The surface covered by this minibinder lies mainly along the N-terminal helix of a winged helix DNA-binding protein from Novosphingobium, extending to the following loop and a helix near the C-terminus. It mixes hydrophobic side chains with arginines.

Target sequence: MDAIGIAEAIYRFRRRRDLLLEHQGIGQLFTDPAWDMLLDLFIARGRGRSISITSLCIAGCVPATTGLRWIELLVSNGLANRRADETDGRRTFIEISDTGYRMLEDLLGGRGHEAAGPV

Starting binder, 88 residues: SEDEVRAIHSVLRRVFARSPRYRRLAKNSDFAKAFLSLIEAAGLDVAEVVEALERALKRKDGADGFKLLFKVAEQFLIDRLRREARDR

Predicted structure:
Amino acid sequence: MDAIGIAEAIYRFRRRRDLLLEHQGIGQLFTDPAWDMLLDLFIARGRGRSISITSLCIAGCVPATTGLRWIELLVSNGLANRRADETDGRRTFIEISDTGYRMLEDLLGGRGHEAAGPV
Amino acid sequence: SEDEVRAIHSVLRRVFARSPRYRRLAKNSDFAKAFLSLIEAAGLDVAEVVEALERALKRKDGADGFKLLFKVAEQFLIDRLRREARDR
Repeated sequence: MDAIGIAEAIYRFRRRRDLLLEHQGIGQLFTDPAWDMLLDLFIARGRGRSISITSLCIAGCVPATTGLRWIELLVSNGLANRRADETDGRRTFIEISDTGYRMLEDLLGGRGHEAAGPV
Repeated sequence: SEDEVRAIHSVLRRVFARSPRYRRLAKNSDFAKAFLSLIEAAGLDVAEVVEALERALKRKDGADGFKLLFKVAEQFLIDRLRREARDR
């Protein structure tokens, strides 16, 4: 299983977790919106898909204003980039940066000698 | 299985002892079964996940009980997937 496949398995696990939390009425206990967003961006790039700002906020399971703040933090830390939608100028896509992509590749498997998992 | 659900209830009681505002979830049968379903859907062995949670509870610098529950399970999944990738 390559790094993209591992990321997808983690993403599905977190999505099922989120459904469990929502079903129990405790959805505000999502612990790591930046990580959820990075996973979604990583998978999207690996699959050749674009993600809008709105879709990414949904993936992070946070209100839009909070999600925009996390997206700004990812961009300002060099982990993600904004890109205008060529077919709809009112829409902005978010993409994982080359730096962010390599970071997740290293963390999830491609250069496997680093043992640090998420904390 | 009922043994697995019982093991999950036992570890949840200890996990949420560190997060008292969520103590009712340790007694919630629907939550325990949902957590079991999450572990099984990820292809994980329930007994091994419970043991990982118990080891994490021994560490004094652990996270919130609720964060501990899902962080440990997720890390166990990551470690298993990385092991499987290396064995090929």

All structures, and all judgments of whether binding rose, fell or held, were computed rather than measured. Each variant was made from the best design so far, the parent, and substitutions always refer to the binder. The starting design had no reliably modelled position on the target.

## F70Y and K71I

Given F70Y and K71I, the variant was expected to fall short of the parent in binding. These helix 5 substitutions added a hydroxyl and removed a positive charge, but with neither design docked confidently, contacts could not explain the loss.

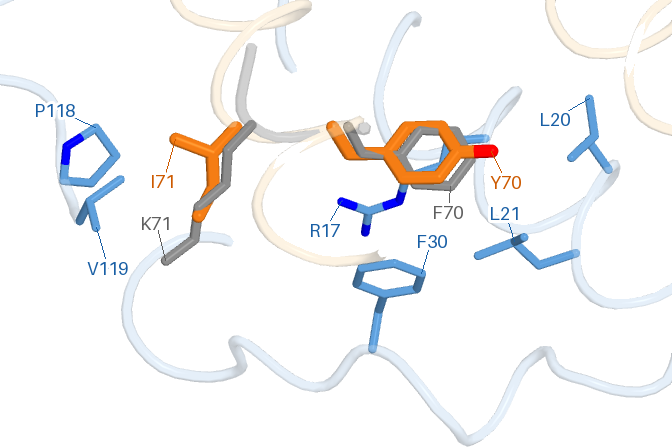
F70Y and K71I with target Arg17, Leu20, Leu21 and Phe30; in close-ups, old side chains are gray, new ones orange and target residues blue. Only one of the repeated predictions is pictured each time, with dashes for its possible hydrogen bonds; only those that persist from model to model count as bonds in the text.

## L38T and K71R

L38T with K71R was predicted to make the binder less potent. A helix 3 leucine became smaller and more polar, while position 71 kept its charge. There was again no dependable complex to interpret.

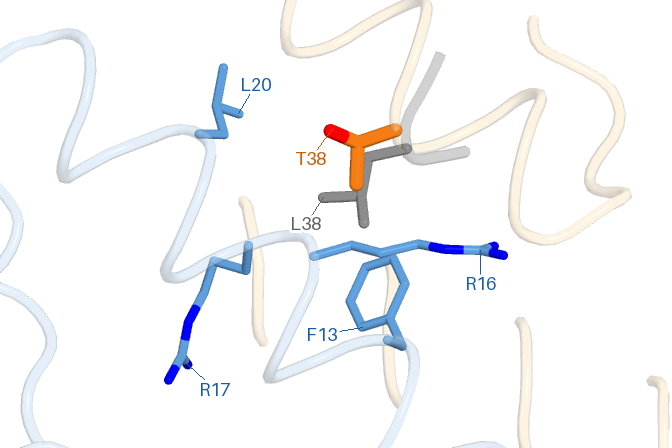
L38T with target Phe13, Arg16, Arg17 and Leu20.

## A41R and Q75S

Carrying A41R and Q75S, the binder was predicted to attach about as firmly as before. Adding a long cation to helix 3 and shortening a polar side chain on helix 5 left its placement unresolved, and the parent stayed.

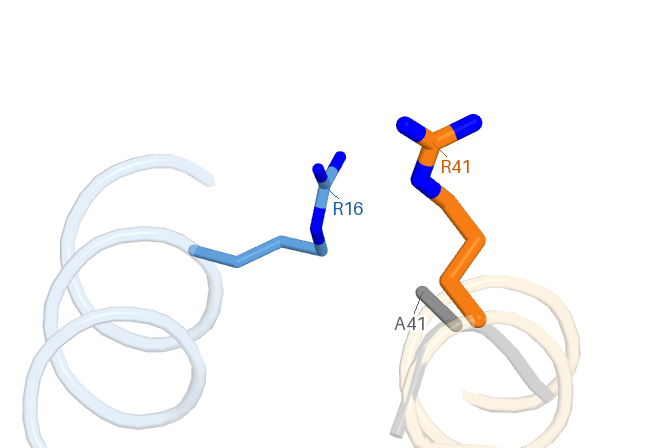
A41R with target Arg16.

## L12I and A42G

Introduced into the parent, L12I and A42G produced a computed loss in binding. Isoleucine and glycine favor helices less than the residues they replaced, so helices 1 and 3 may have suffered, though no reliable interface was available to check.

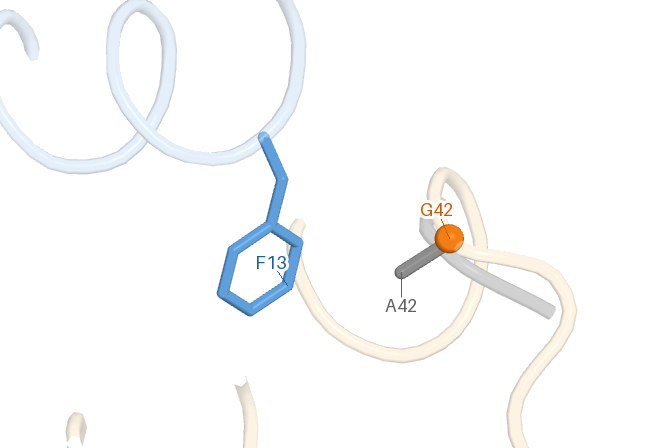
A42G with target Phe13.

## L77Y and R82Q

For L77Y with R82Q, predicted affinity improved on the parent, and a confident complex emerged. On helix 5, Tyr77 packed against target Ala9 and Phe13. Gln82 lay against target Leu108 and hydrogen-bonded to the backbone of Leu107 and Leu108.

An aromatic ring suits that hydrophobic patch, and a neutral amide is a good partner for exposed backbone. Either or both could have settled the binder, and the pair was carried forward.

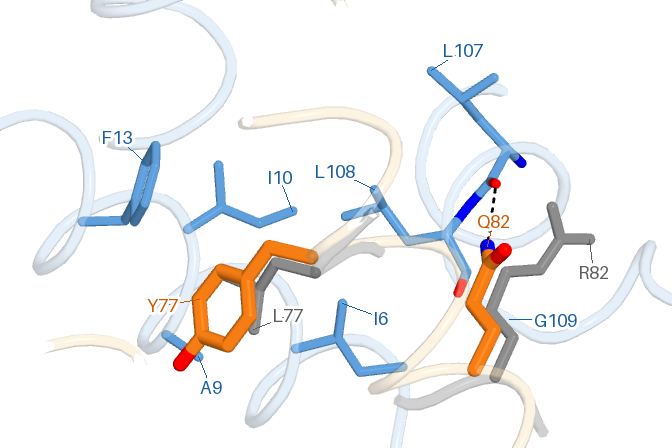
L77Y and R82Q with target Ala9, Ile10, Phe13, Leu107 and Leu108.

## L38Y and L81K

The L38Y and L81K variant was modelled as binding less strongly than the parent. Leu38, on helix 3, had packed against target Phe13, Arg16 and Arg17, and Leu81, on helix 5, against target Met1 and Ile6. The docking now became uncertain. Tyrosine may have been too bulky, or lysine's charge unwelcome among nonpolar neighbors.

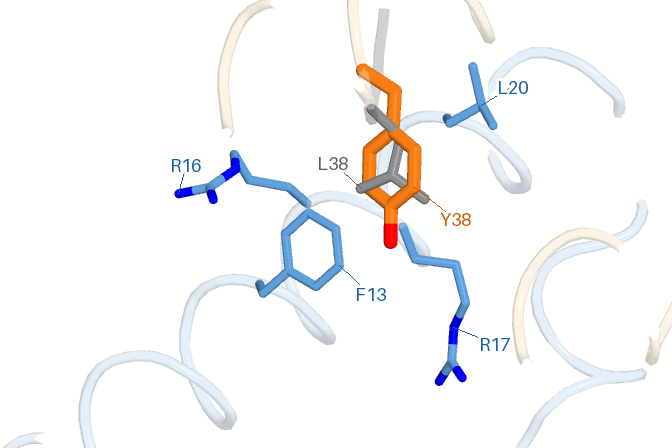
L38Y with target Phe13, Arg16, Arg17 and Leu20.

## A34V and F70H

With A34V and F70H, expected binding fell far short of the parent's. Ala34 on helix 3 had touched target Leu20, while Phe70 had rested against target Arg17, Leu21 and Phe30. No convincing complex remained. Histidine's smaller, polar ring plausibly suited this greasy site poorly, although the branched valine may have contributed.

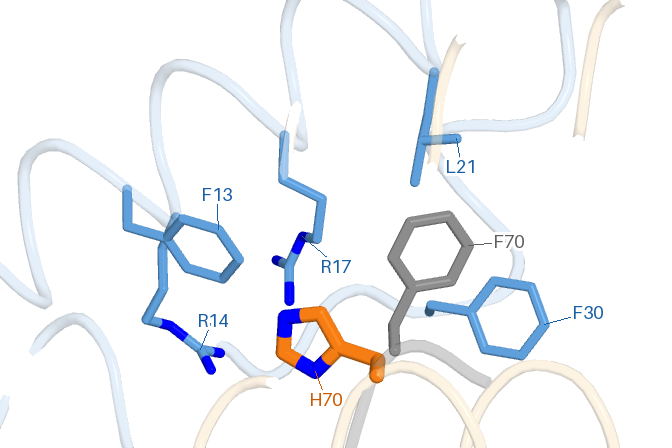
F70H with target Arg17, Leu21 and Phe30.

## E74K and R86Q

E74K and R86Q rendered the binder far less potent in the prediction. Glu74, on helix 5, had packed against target Phe13 and Arg14 and formed a salt bridge with that arginine, whereas Arg86 had no persistent contact. Charge reversal beside target Arg14 was thus the likelier reason the binder could no longer be placed.

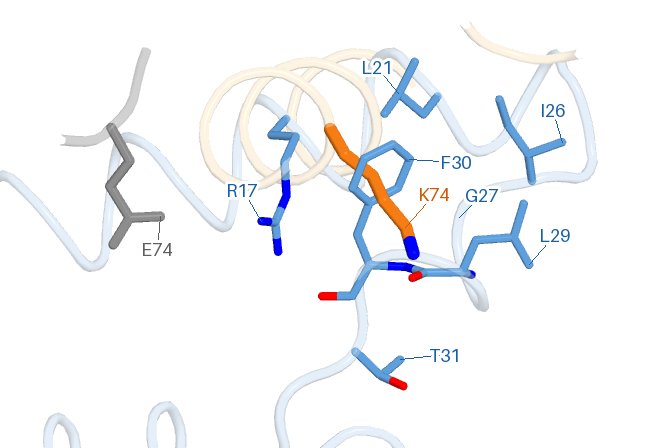
E74K, laid onto the earlier design's pose, with target Arg17, Leu21 and Phe30.

## I78L

Carrying I78L alone, the binder was predicted to attach far more firmly. Leu78 packed against target Ile10, just as the isoleucine had, but other contacts grew. Binder Tyr77 and Leu81 now reached target Ile10 too, and binder Phe70 reached target Leu20.

Moving the side-chain branch away from the backbone apparently let helix 5 seat better along the target. This variant became the parent.

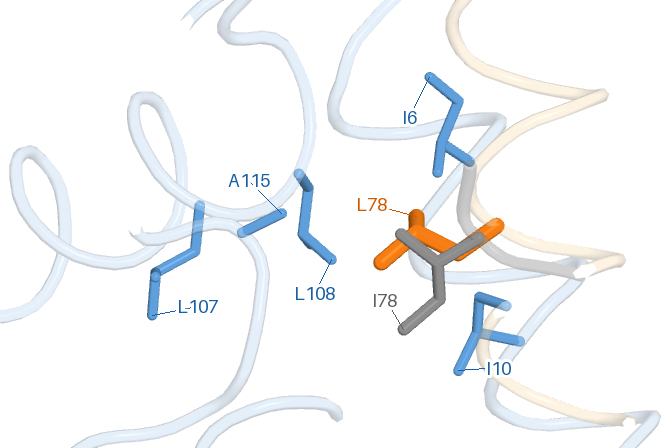
I78L with target Ile6, Ile10, Leu107 and Leu108.

## E74D and R86D

In the parent, E74D and R86D produced a large computed loss in binding. Glu74 had lain against target Ile10, Phe13 and Arg14, keeping its salt bridge, while Arg86 had no steady partner. The variant had no trustworthy placement. Aspartate retains the charge but is one methylene shorter, which suggests that reach mattered too, though the second charge change clouds the comparison.

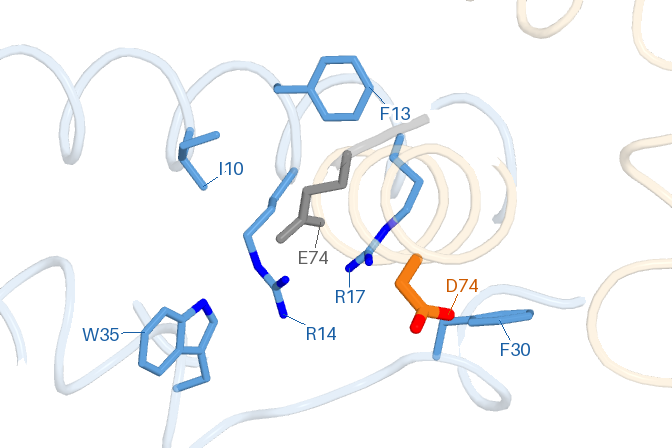
E74D, laid onto the earlier design's pose, with target Ile10, Phe13 and Arg14.

## F66V and K71R

Predicted affinity rose with F66V and K71R. On helix 5, Phe66 had touched target Leu21, Ile26 and Phe30, whereas Val66 touched only Phe30. Neither lysine nor arginine at 71 held a lasting contact. The contacts did not explain the gain, though a smaller residue at 66 may have fitted more comfortably. Both substitutions were kept.

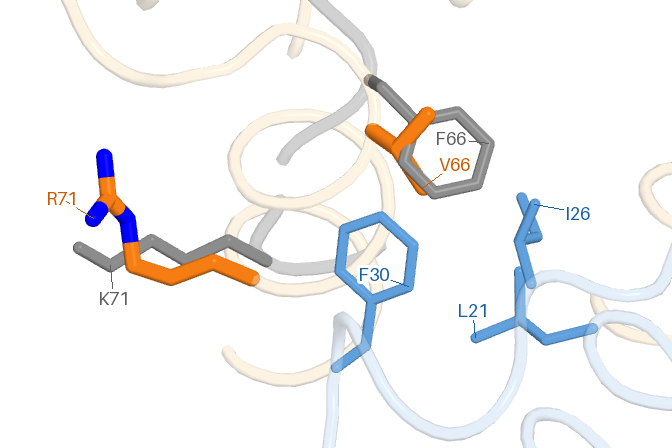
F66V and K71R with target Leu21, Ile26 and Phe30.

## F70E and A85W

The F70E and A85W variant was computed to bind far less strongly than the parent. Phe70 had packed against target Arg17, Leu20 and Leu21, and Ala85, near the end of helix 5, had only grazed target Met1 and Ile6. A defined complex was lost. As with histidine, a polar replacement at 70 probably served the leucines badly, even with an arginine nearby, and tryptophan may have added crowding.

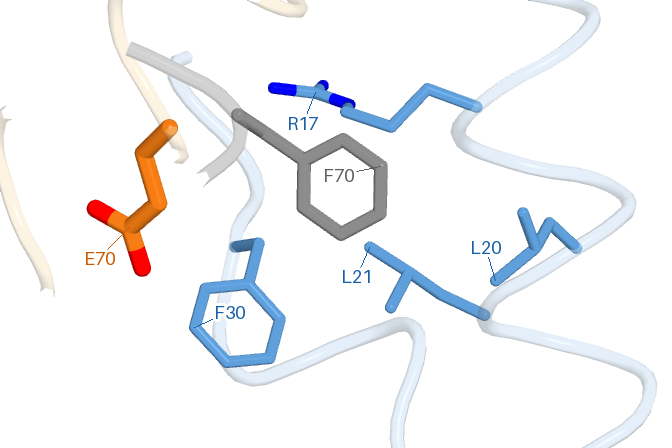
F70E, laid onto the earlier design's pose, with target Arg17, Leu20 and Leu21.

## Y22W and E74R

Given Y22W and E74R, the variant was expected to bind far more weakly. Tyr22, in a binder loop, had touched target Leu29, and Glu74 had paired with target Arg14. The variant could not be docked with confidence. Like lysine, arginine at 74 would replace attraction with repulsion, so little could be learned about the tryptophan.

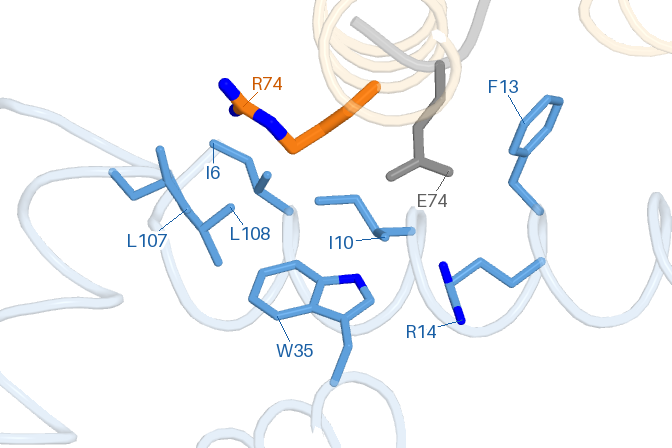
E74R with target Ile10, Phe13 and Arg14.

## A34V and V66F

A34V with V66F was predicted to lower potency. Val34 kept the alanine's contact with target Leu20, and the restored Phe66 touched target Ile26 and Leu29 as well as Phe30. More contact therefore brought no predicted benefit. This agreed with a preference for valine at 66, but A34V had also appeared in an earlier weakened variant and could have been responsible.

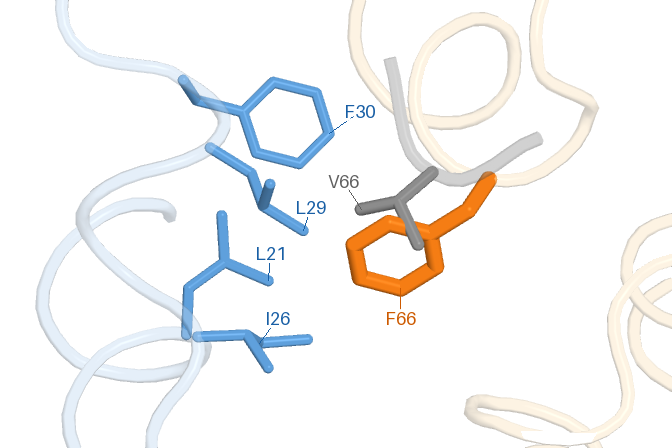
V66F with target Ile26, Leu29 and Phe30.

## Y22F and R23A

Carrying Y22F and R23A, the binder was expected to hold the target more firmly. Phe22 kept the tyrosine's contact with target Leu29 and added Phe30. Position 23, on helix 2, had no regular partner before or after. Dropping the hydroxyl may have let the ring settle into this hydrophobic patch, although the alanine could have helped indirectly. The pair was carried forward.

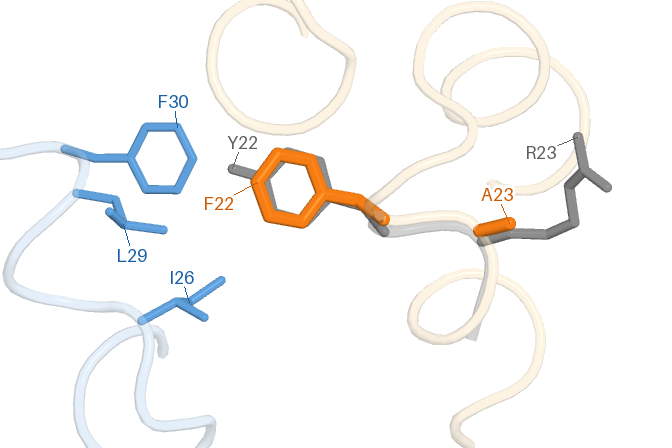
Y22F and R23A with target Ile26, Leu29 and Phe30.

## E74Q and L81K

Together, E74Q and L81K produced a large predicted loss in binding, and the placement became unreliable. Glutamine has the length of Glu74 but cannot form its salt bridge to target Arg14. Lysine put a charge where Leu81 had covered target Met1, Ile6, Ala9 and Ile10. Either could have accounted for the loss.

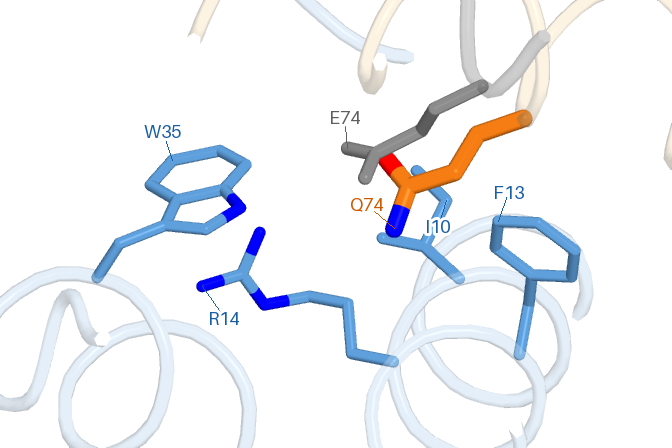
E74Q with target Ile10, Phe13 and Arg14.

## A73L

With A73L, predicted affinity declined sharply. Ala73, on helix 5, had only brushed target Phe13, and leucine packed directly against it. The added contact did not itself explain the loss, but the larger side chain may have wedged apart helices that needed to lie close.

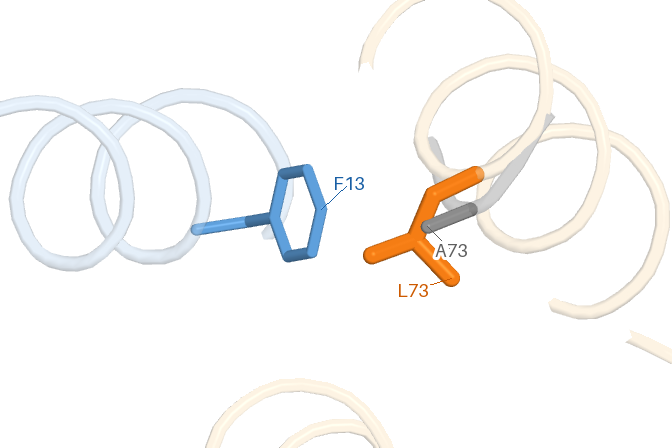
A73L with target Phe13.

## N28P

The N28P variant was modelled as binding less strongly than the parent. Asn28, in a binder loop, had hydrogen-bonded to target Gln24. Proline could not supply that bond, and binder Leu25 also lost its packing against Gln24, suggesting that the stiffer residue had shifted the loop.

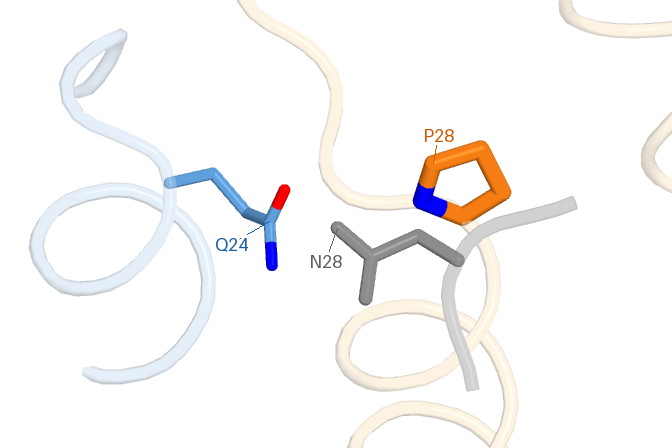
N28P with target Gln24.

## What this target wants

The best design was the variant that introduced Y22F and R23A, which also carried F66V, K71R, L77Y, I78L and R82Q. It had a confidently modelled interface and was predicted to bind far better than the starting design.

Final sequence: SEDEVRAIHSVLRRVFARSPRFARLAKNSDFAKAFLSLIEAAGLDVAEVVEALERALKRKDGADGVKLLFRVAEQFYLDRLQREARDR

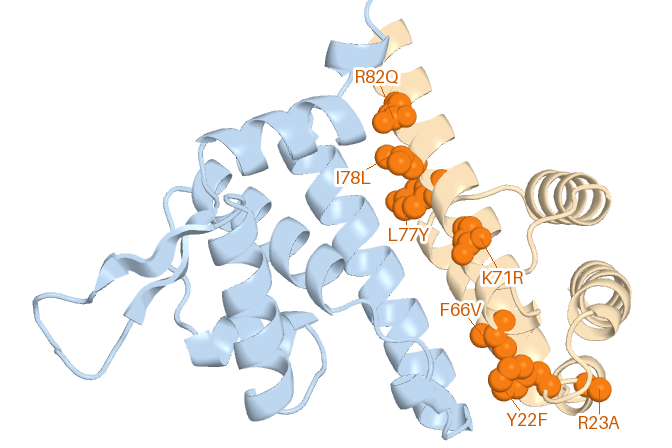
The final complex, with the target pale blue, the binder pale orange and side chains that differ from the start as orange spheres.

The predictions favor a hydrophobic face on binder helix 5, with Tyr77, Leu78 and Leu81 gathered around target Ile10, and Phe70 against target Arg17, Leu20 and Leu21. Leucine over isoleucine at 78 was the one gain traced to a single substitution. Within this face they favor glutamate at 74, with both the charge and the reach to pair with target Arg14, although every replacement there came with a second substitution.

Alongside, binder Phe31, Ala34, Leu38, Ala41 and Ala42 supply nonpolar packing from helix 3, while Phe22 and the compact Val66 meet target Phe30. At the edges, the models favor amides that can hydrogen-bond: binder Gln82 to the backbone of target Leu107 and Leu108, and binder Asn28 to target Gln24.

The predictions argue most directly against leucine's bulk at 73 and proline at 28. From paired substitutions, they also discourage polar residues at 70, lysine at 81, and shortening, neutralizing or reversing the acid at 74.